Student: The target is the Gll0366 protein from Gloeobacterales.

Target sequence: MNATGMQNKVRAGSAARVTPETPMVFEWQDRQIAVFNIEGRFCALDNLCPHKEAPLVDGKPVFEAGQMWVSCPWHRFLFDPATGRCDRSGFDTRAYPVTIEAGELYVWVC

Starting binder: QLSDKEKEKIAEALIAYIAKAVKKAGNDKAAYAAIKKQRRDLQRLIFRLKSKKLKKKYKKIAKELMKGLP

Structure prediction before any mutation:
């Protein structure tokens, strides 16, 4: 990491508190970031659905077309948890890398 | 730091503003796009409520207000 990479991650909280049934949201600047546990893997997306601003944290992940998706609770827009790609054209959202350090989740917001 | 009581007052004002704009908008899609900032502000404010009961109340109100918009 060079000098320009100084602190590109934000502490989201304890990993133990984020289960498949209990996603979390934290704020960074003017963004809300939702962190999901998808079958033991931590994924992070912008929380507000780009369609109508529904909180993605309130959706239940679904298995469809051979993969797991984060699901918007209002209109069932589906988001790839690793990439943020939407199943509907023009509605991709931001995904953030997640790491775990000493039991704490860090979300990379660069 | 705002209390939940202060946040609730702001949330009610945002809800009233959005509701009024929706009634005036009719089929004008640009009018719905024009209130996206206030819709996002409302959702952020609801998240910041400390009371679980208030959070549940305003999540339901926001869904009823915004889910069906064009």
């Amino acid at each position: 990491m060079n000098a320009t990479g100084m602190q590109n991650k934000v502490r989201a909280g304890s990993a133990a508190r984020v289960t498949p049934e209990t996603p979390m949201v934290f704020e960074w600047q003017d963004r809300q970031i939702a962190v999901f546990n998808i079958e033991g893997r931590f994924c992070a997306l912008d929380n507000l659905c780009p369609h109508k601003e529904a909180p993605l944290v309130d959706g239940k992940p679904v298995f469809e077309a051979g993969q797991m998706w984060v699901s918007c609770p209002w209109h069932r827009f589906l988001f790839d948890p690793a990439t943020g790609r939407c199943d509907r054209s023009g509605f991709d959202t931001r995904a953030y890398p997640v790491t775990i350090e000493a039991g704490e989740l860090y979300v990379w917001v660069c | 730091q705002l209390s939940d009581k202060e946040k609730e007052k702001i949330a009610e004002a945002l809800i009233a503003y959005i509701a009024k704009a929706v009634k005036k908008a009719g089929n004008d899609k640009a009018a719905y796009a024009a209130i996206k900032k206030q819709r996002r502000d409302l959702q952020r404010l609801i998240f910041r409520l400390k009371s679980k009961k208030l959070k549940k109340k305003y999540k339901k109100i926001a869904k009823e207000l915004m889910k069906g918009l064009p």

All structures and binding effects here are computed, and none has been measured.

What happens in the first step, with Arg44Ala and Lys59Arg?

Tutor: The pair is predicted to weaken binding greatly. In the binder's second helix, Arg44 rests against the target's Gln32, which alanine hardly reaches. In the third helix, Arg59 preserves the salt bridge that lysine makes to the target's Asp58. The shorter side chain at 44 may be the cost, but the two effects cannot be separated. The starting design remains the template.

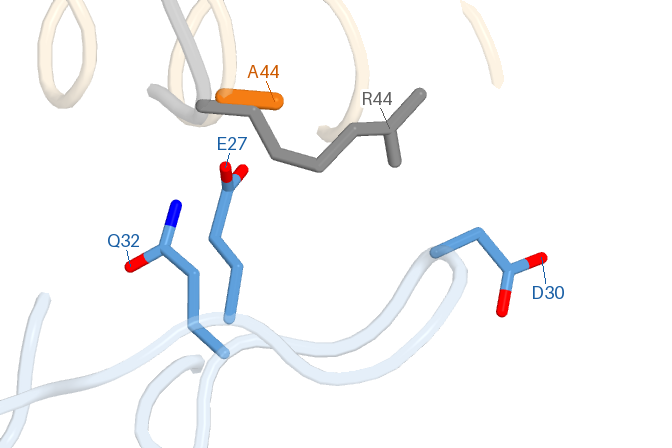
Arg44Ala near the target's Glu27, Asp30 and Gln32, with the old side chain gray, the new one orange and target residues blue. Throughout, dashed lines are the polar contacts of just the one model drawn; the description keeps to bonds found in a majority of the models.

Student: What about Ala62Ile with Lys63Val?

Tutor: This is a far poorer predicted binder. In the template's third helix, Ala62 grazes the target's Trp74 and Lys63 lies against it. The variant has no reliable modeled placement, so its contacts are unknown. Two β-branched residues side by side could strain the helix or fit the ring badly.

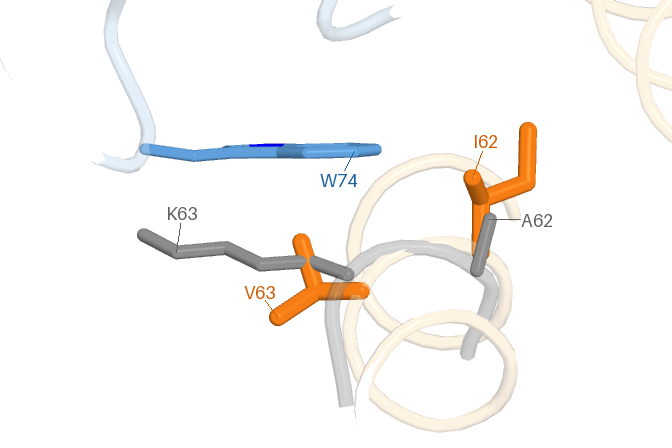
Ala62Ile and Lys63Val beside the target's Trp74.

Student: And Arg39His with Lys67Arg?

Tutor: They underperform badly in silico. The binder's Arg39, in the second helix, packs and forms a salt bridge with the target's Glu53, though it sits near the like-charged Lys52. The binder's Lys67, in the third helix, touches the target's Trp74 and His75. Again no trustworthy arrangement emerges, and either mutation could be responsible.

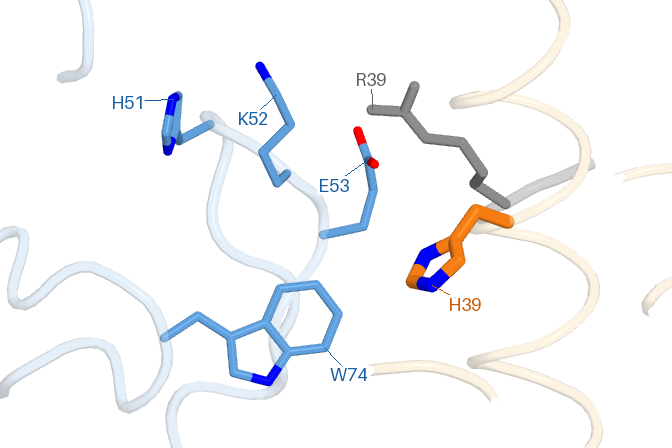
Arg39His, overlaid on the template's pose, near the target's His51, Lys52, Glu53 and Trp74.

Student: How do Arg44Ser and Phe47Ile fare?

Tutor: Together they are expected to reduce affinity sharply. Phe47, in the binder's second helix, covers the target's strand residues Val25, Glu27 and Gln32, whereas isoleucine misses Glu27. Ser44 trades packing against Gln32 for a hydrogen bond to Glu27. Farther off, the binder's Arg40 gains a salt bridge to the target's Glu53, but Arg39 loses its own.

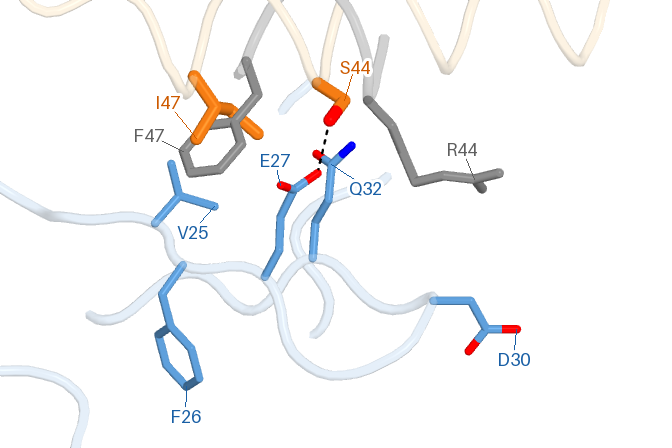
Phe47Ile and Arg44Ser with the target's Val25, Phe26, Glu27, Asp30 and Gln32.

Student: What does Phe47Val do alone?

Tutor: It is predicted to diminish binding greatly. Like isoleucine, valine meets the target's Val25 and Gln32 but not Glu27. Both residues branch right beside the backbone, which suggests they lack the reach to cover this patch and may suit the helix poorly.

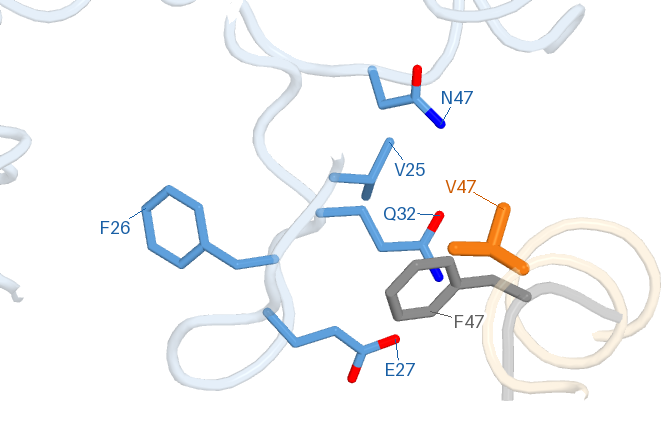
Phe47Val with the target's Val25, Phe26, Glu27, Gln32 and Asn47.

Student: And Lys63Val by itself?

Tutor: That gives a much poorer predicted binder. Valine still touches the target's Trp74, although the binder's Lys67 slips away from His75. Lysine's long, flexible chain may lie along the tryptophan ring better, but the contacts only partly explain so large a drop.

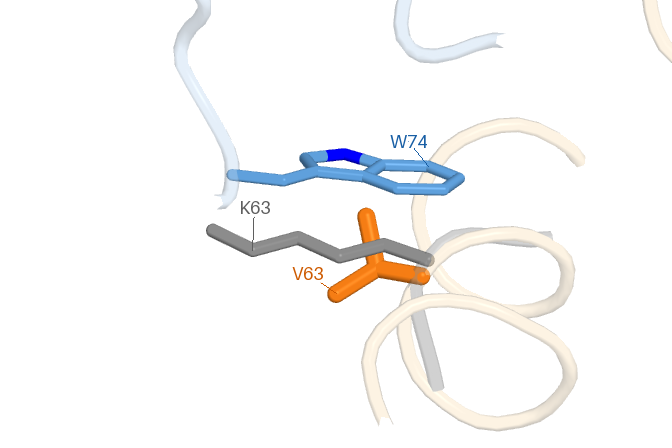
Lys63Val against the target's Trp74.

Student: What comes of Gln43Arg?

Tutor: Binding is predicted to weaken severely. Gln43, in the binder's second helix, nestles against the target's Leu48 and hydrogen-bonds to the backbone of Glu53. With arginine, the complex cannot be modeled with confidence. A longer, charged side chain plausibly does not fit where the neutral amide does.

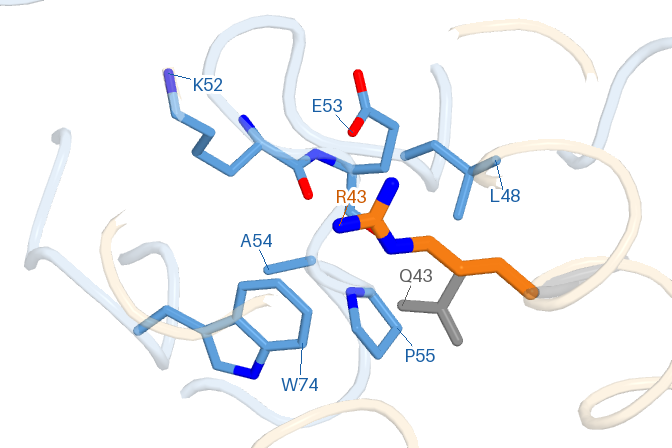
Gln43Arg, overlaid on the template's pose, among the target's Leu48, Lys52, Glu53, Ala54, Pro55 and Trp74.

Student: What about Arg39Asn?

Tutor: It underperforms by a wide margin in silico. No dependable binding arrangement is found. Asparagine removes the positive charge near the target's Lys52, but it is probably too short and polar to replace arginine's packing against Glu53.

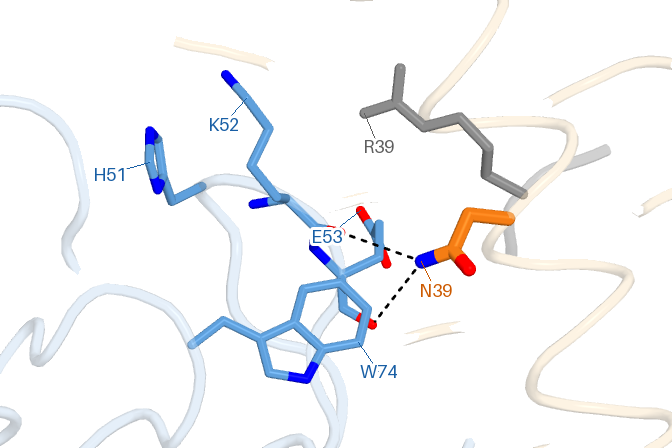
Arg39Asn near the target's His51, Lys52, Glu53 and Trp74.

Student: And Lys67Asp?

Tutor: On this template, it is expected to reduce affinity greatly. Aspartate still touches the target's Trp74, and its backbone still hydrogen-bonds to His75, but lysine's packing against His75 is gone. That loss may matter here, even though the binder's Leu69 gains a backbone hydrogen bond to the target's Lys52.

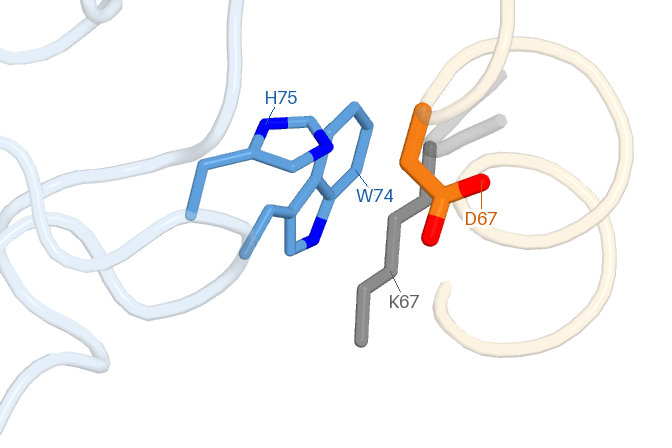
Lys67Asp beside the target's Trp74 and His75.

Student: What does Arg39Met do?

Tutor: It is predicted to strengthen binding, and it becomes the template. Methionine gives up the salt bridge but still packs against the target's Glu53, reaches Trp74 and brings no charge near Lys52. A long, neutral side chain seems to suit this spot, where the shorter asparagine does not. Elsewhere in the binder, Arg40 gains a salt bridge to Glu53 while Lys36 loses one, and Lys67 stops packing against Trp74 and His75.

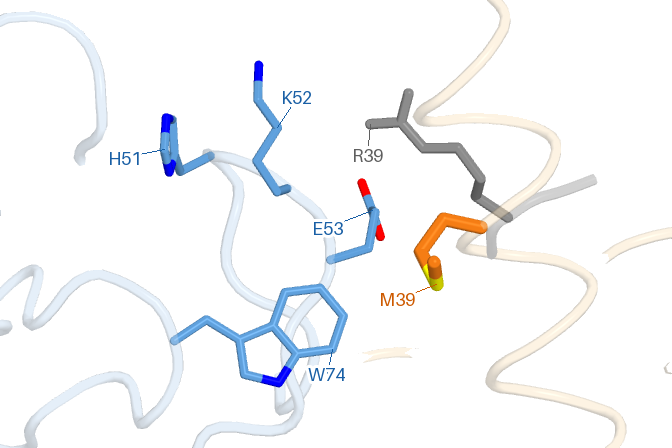
Arg39Met near the target's His51, Lys52, Glu53 and Trp74.

Student: With Met39 in place, how do Phe47Leu and Lys67Asp fare?

Tutor: This variant outperforms the template in silico, so both mutations carry forward. Leucine gives up a contact that phenylalanine now makes with the target's Phe26, but covers Val25, Gln32 and Glu27, the residue that valine and isoleucine miss. Asp67 hydrogen-bonds to the target's His75, replacing a bond from the binder's backbone. The binder's Lys36 regains its salt bridge to Glu53, and the backbones of Met66 and Leu69 bond to the target's Lys52, although Met39 leaves Trp74.

Aspartate may cost less now because Lys67 has already lost its packing. Neither mutation is tested alone on this template, so neither can take the credit.

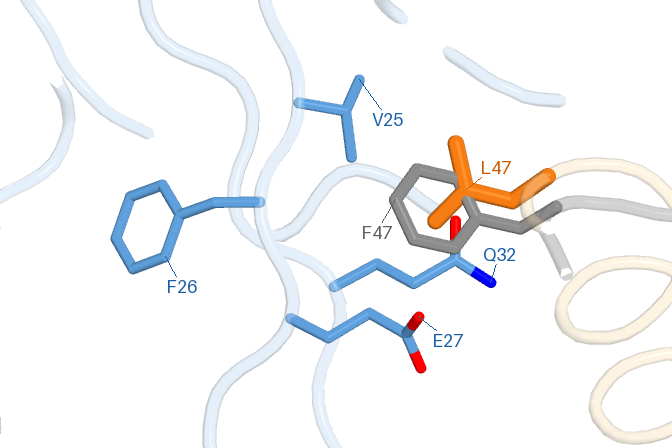
Phe47Leu with the target's Val25, Phe26, Glu27 and Gln32.

Student: What about Leu69Asn?

Tutor: It is a poorer predicted binder. Leu69, in the binder's tail, hydrogen-bonds through its backbone to the target's Lys52, while asparagine only brushes His51, Lys52 and His75. The binder also loses the bonds from Met66 to Lys52, Asp67 to His75 and Lys36 to Glu53. The side chain may therefore help position this whole end of the binder.

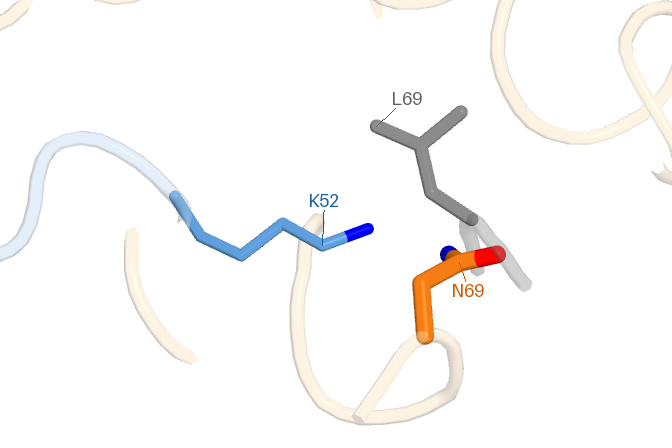
Leu69Asn near the target's Lys52.

Student: And Met39Arg with Lys63His?

Tutor: The combination is predicted to diminish binding sharply. Arg39 recovers its salt bridge to the target's Glu53, and His63 touches Trp74 as lysine does. However, the binder's Lys36 loses its bonds to the target's Pro50 and Glu53, and Ala62 parts from Trp74. The result agrees with the earlier preference for methionine, though His63 may contribute.

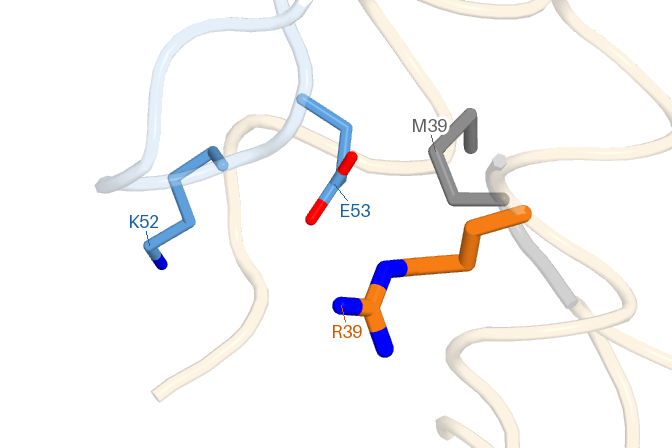
Met39Arg beside the target's Lys52 and Glu53.

Student: What happens with Tyr32His and Arg44Lys?

Tutor: Predicted binding is essentially unchanged, and the template stays. The binder's Tyr32, in the second helix, only skims the target's His51 and Lys52, and histidine makes no lasting contact. Lys44 drops the hydrogen bond that arginine now makes to the backbone of the target's Asp30. The binder's Lys36 salt bridge and Met66 backbone bond also go, so none of these bonds seems indispensable.

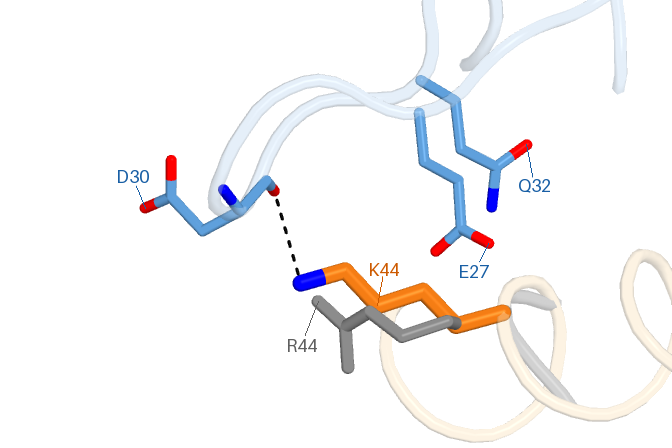
Arg44Lys near the target's Glu27, Asp30 and Gln32.

Student: How about Arg48Ile with Leu69Phe?

Tutor: Affinity is expected to fall steeply. The binder's Arg48, in the second helix, forms a salt bridge with the target's Glu27, which isoleucine can scarcely touch and cannot match in charge. Phe69 keeps the backbone bond to the target's Lys52. The missing salt bridge is the likelier cause, but the bulkier ring could also hurt.

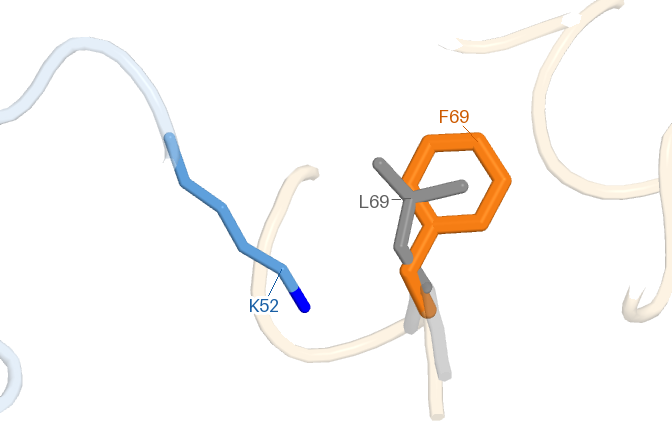
Leu69Phe near the target's Lys52.

Student: And Met39Ala with Lys59Arg?

Tutor: This pair falls far below the template in silico. Alanine loses methionine's packing against the target's Glu53, and the binder's Lys36 lets go of both Glu53 and Pro50. Arg59 keeps the salt bridge to the target's Asp58 and adds packing there. That points toward the need for length at 39, although both variants carrying Arg59 do poorly and it is never tested alone.

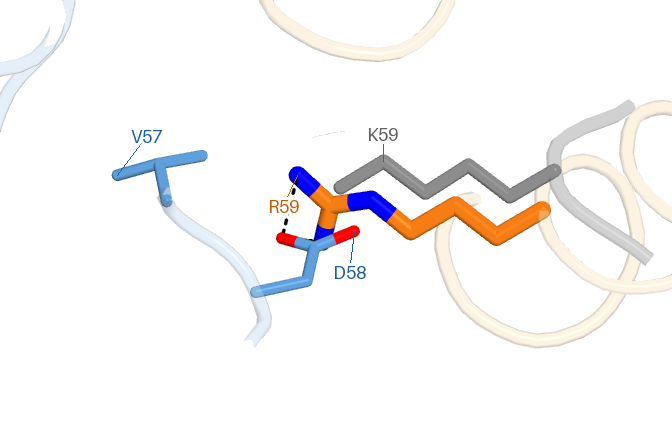
Lys59Arg beside the target's Val57 and Asp58.

Student: Which design is best overall?

Tutor: The template carrying Arg39Met, Phe47Leu and Lys67Asp. It is a better predicted binder than the start, and its interface is modeled with confidence.

Final sequence: QLSDKEKEKIAEALIAYIAKAVKKAGNDKAAYAAIKKQMRDLQRLILRLKSKKLKKKYKKIAKELMDGLP

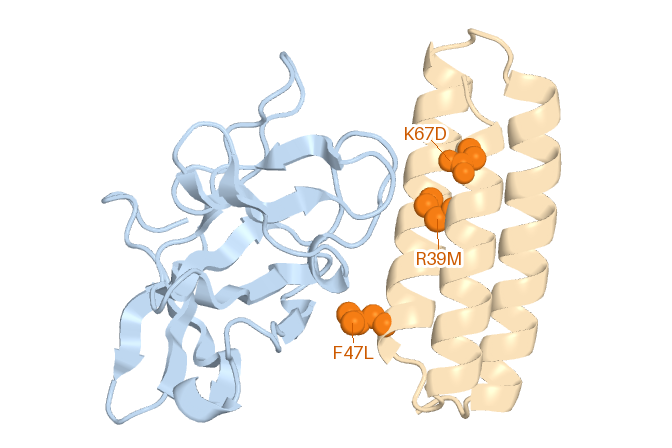
The final complex, with the target pale blue, the binder pale orange and side chains that differ from the start as orange spheres.

Student: So what does this target want from a binder?

Tutor: Around the target's Glu53, the predictions favor long, neutral methionine at binder position 39, with Lys36 and Arg40 supplying positive charge and Gln43 bonding to the target's backbone. Over the target's Val25, Glu27 and Gln32, they favor a hydrophobic residue with enough reach at 47, leucine or phenylalanine, with Arg48 alongside to pair with Glu27. Position 44 appears to accept arginine or lysine.

In the best model, the binder's Ala62, Lys63 and Met66 lie against the target's Trp74, Lys59 pairs with Asp58, and Leu69 bonds through its backbone to Lys52. Asp67 meets the target's His75, but is favored only in the company of Met39 and Leu47.

The predictions argue against short side chains at 39, β-branched ones at 47 and 63, arginine at 43 and asparagine at 69.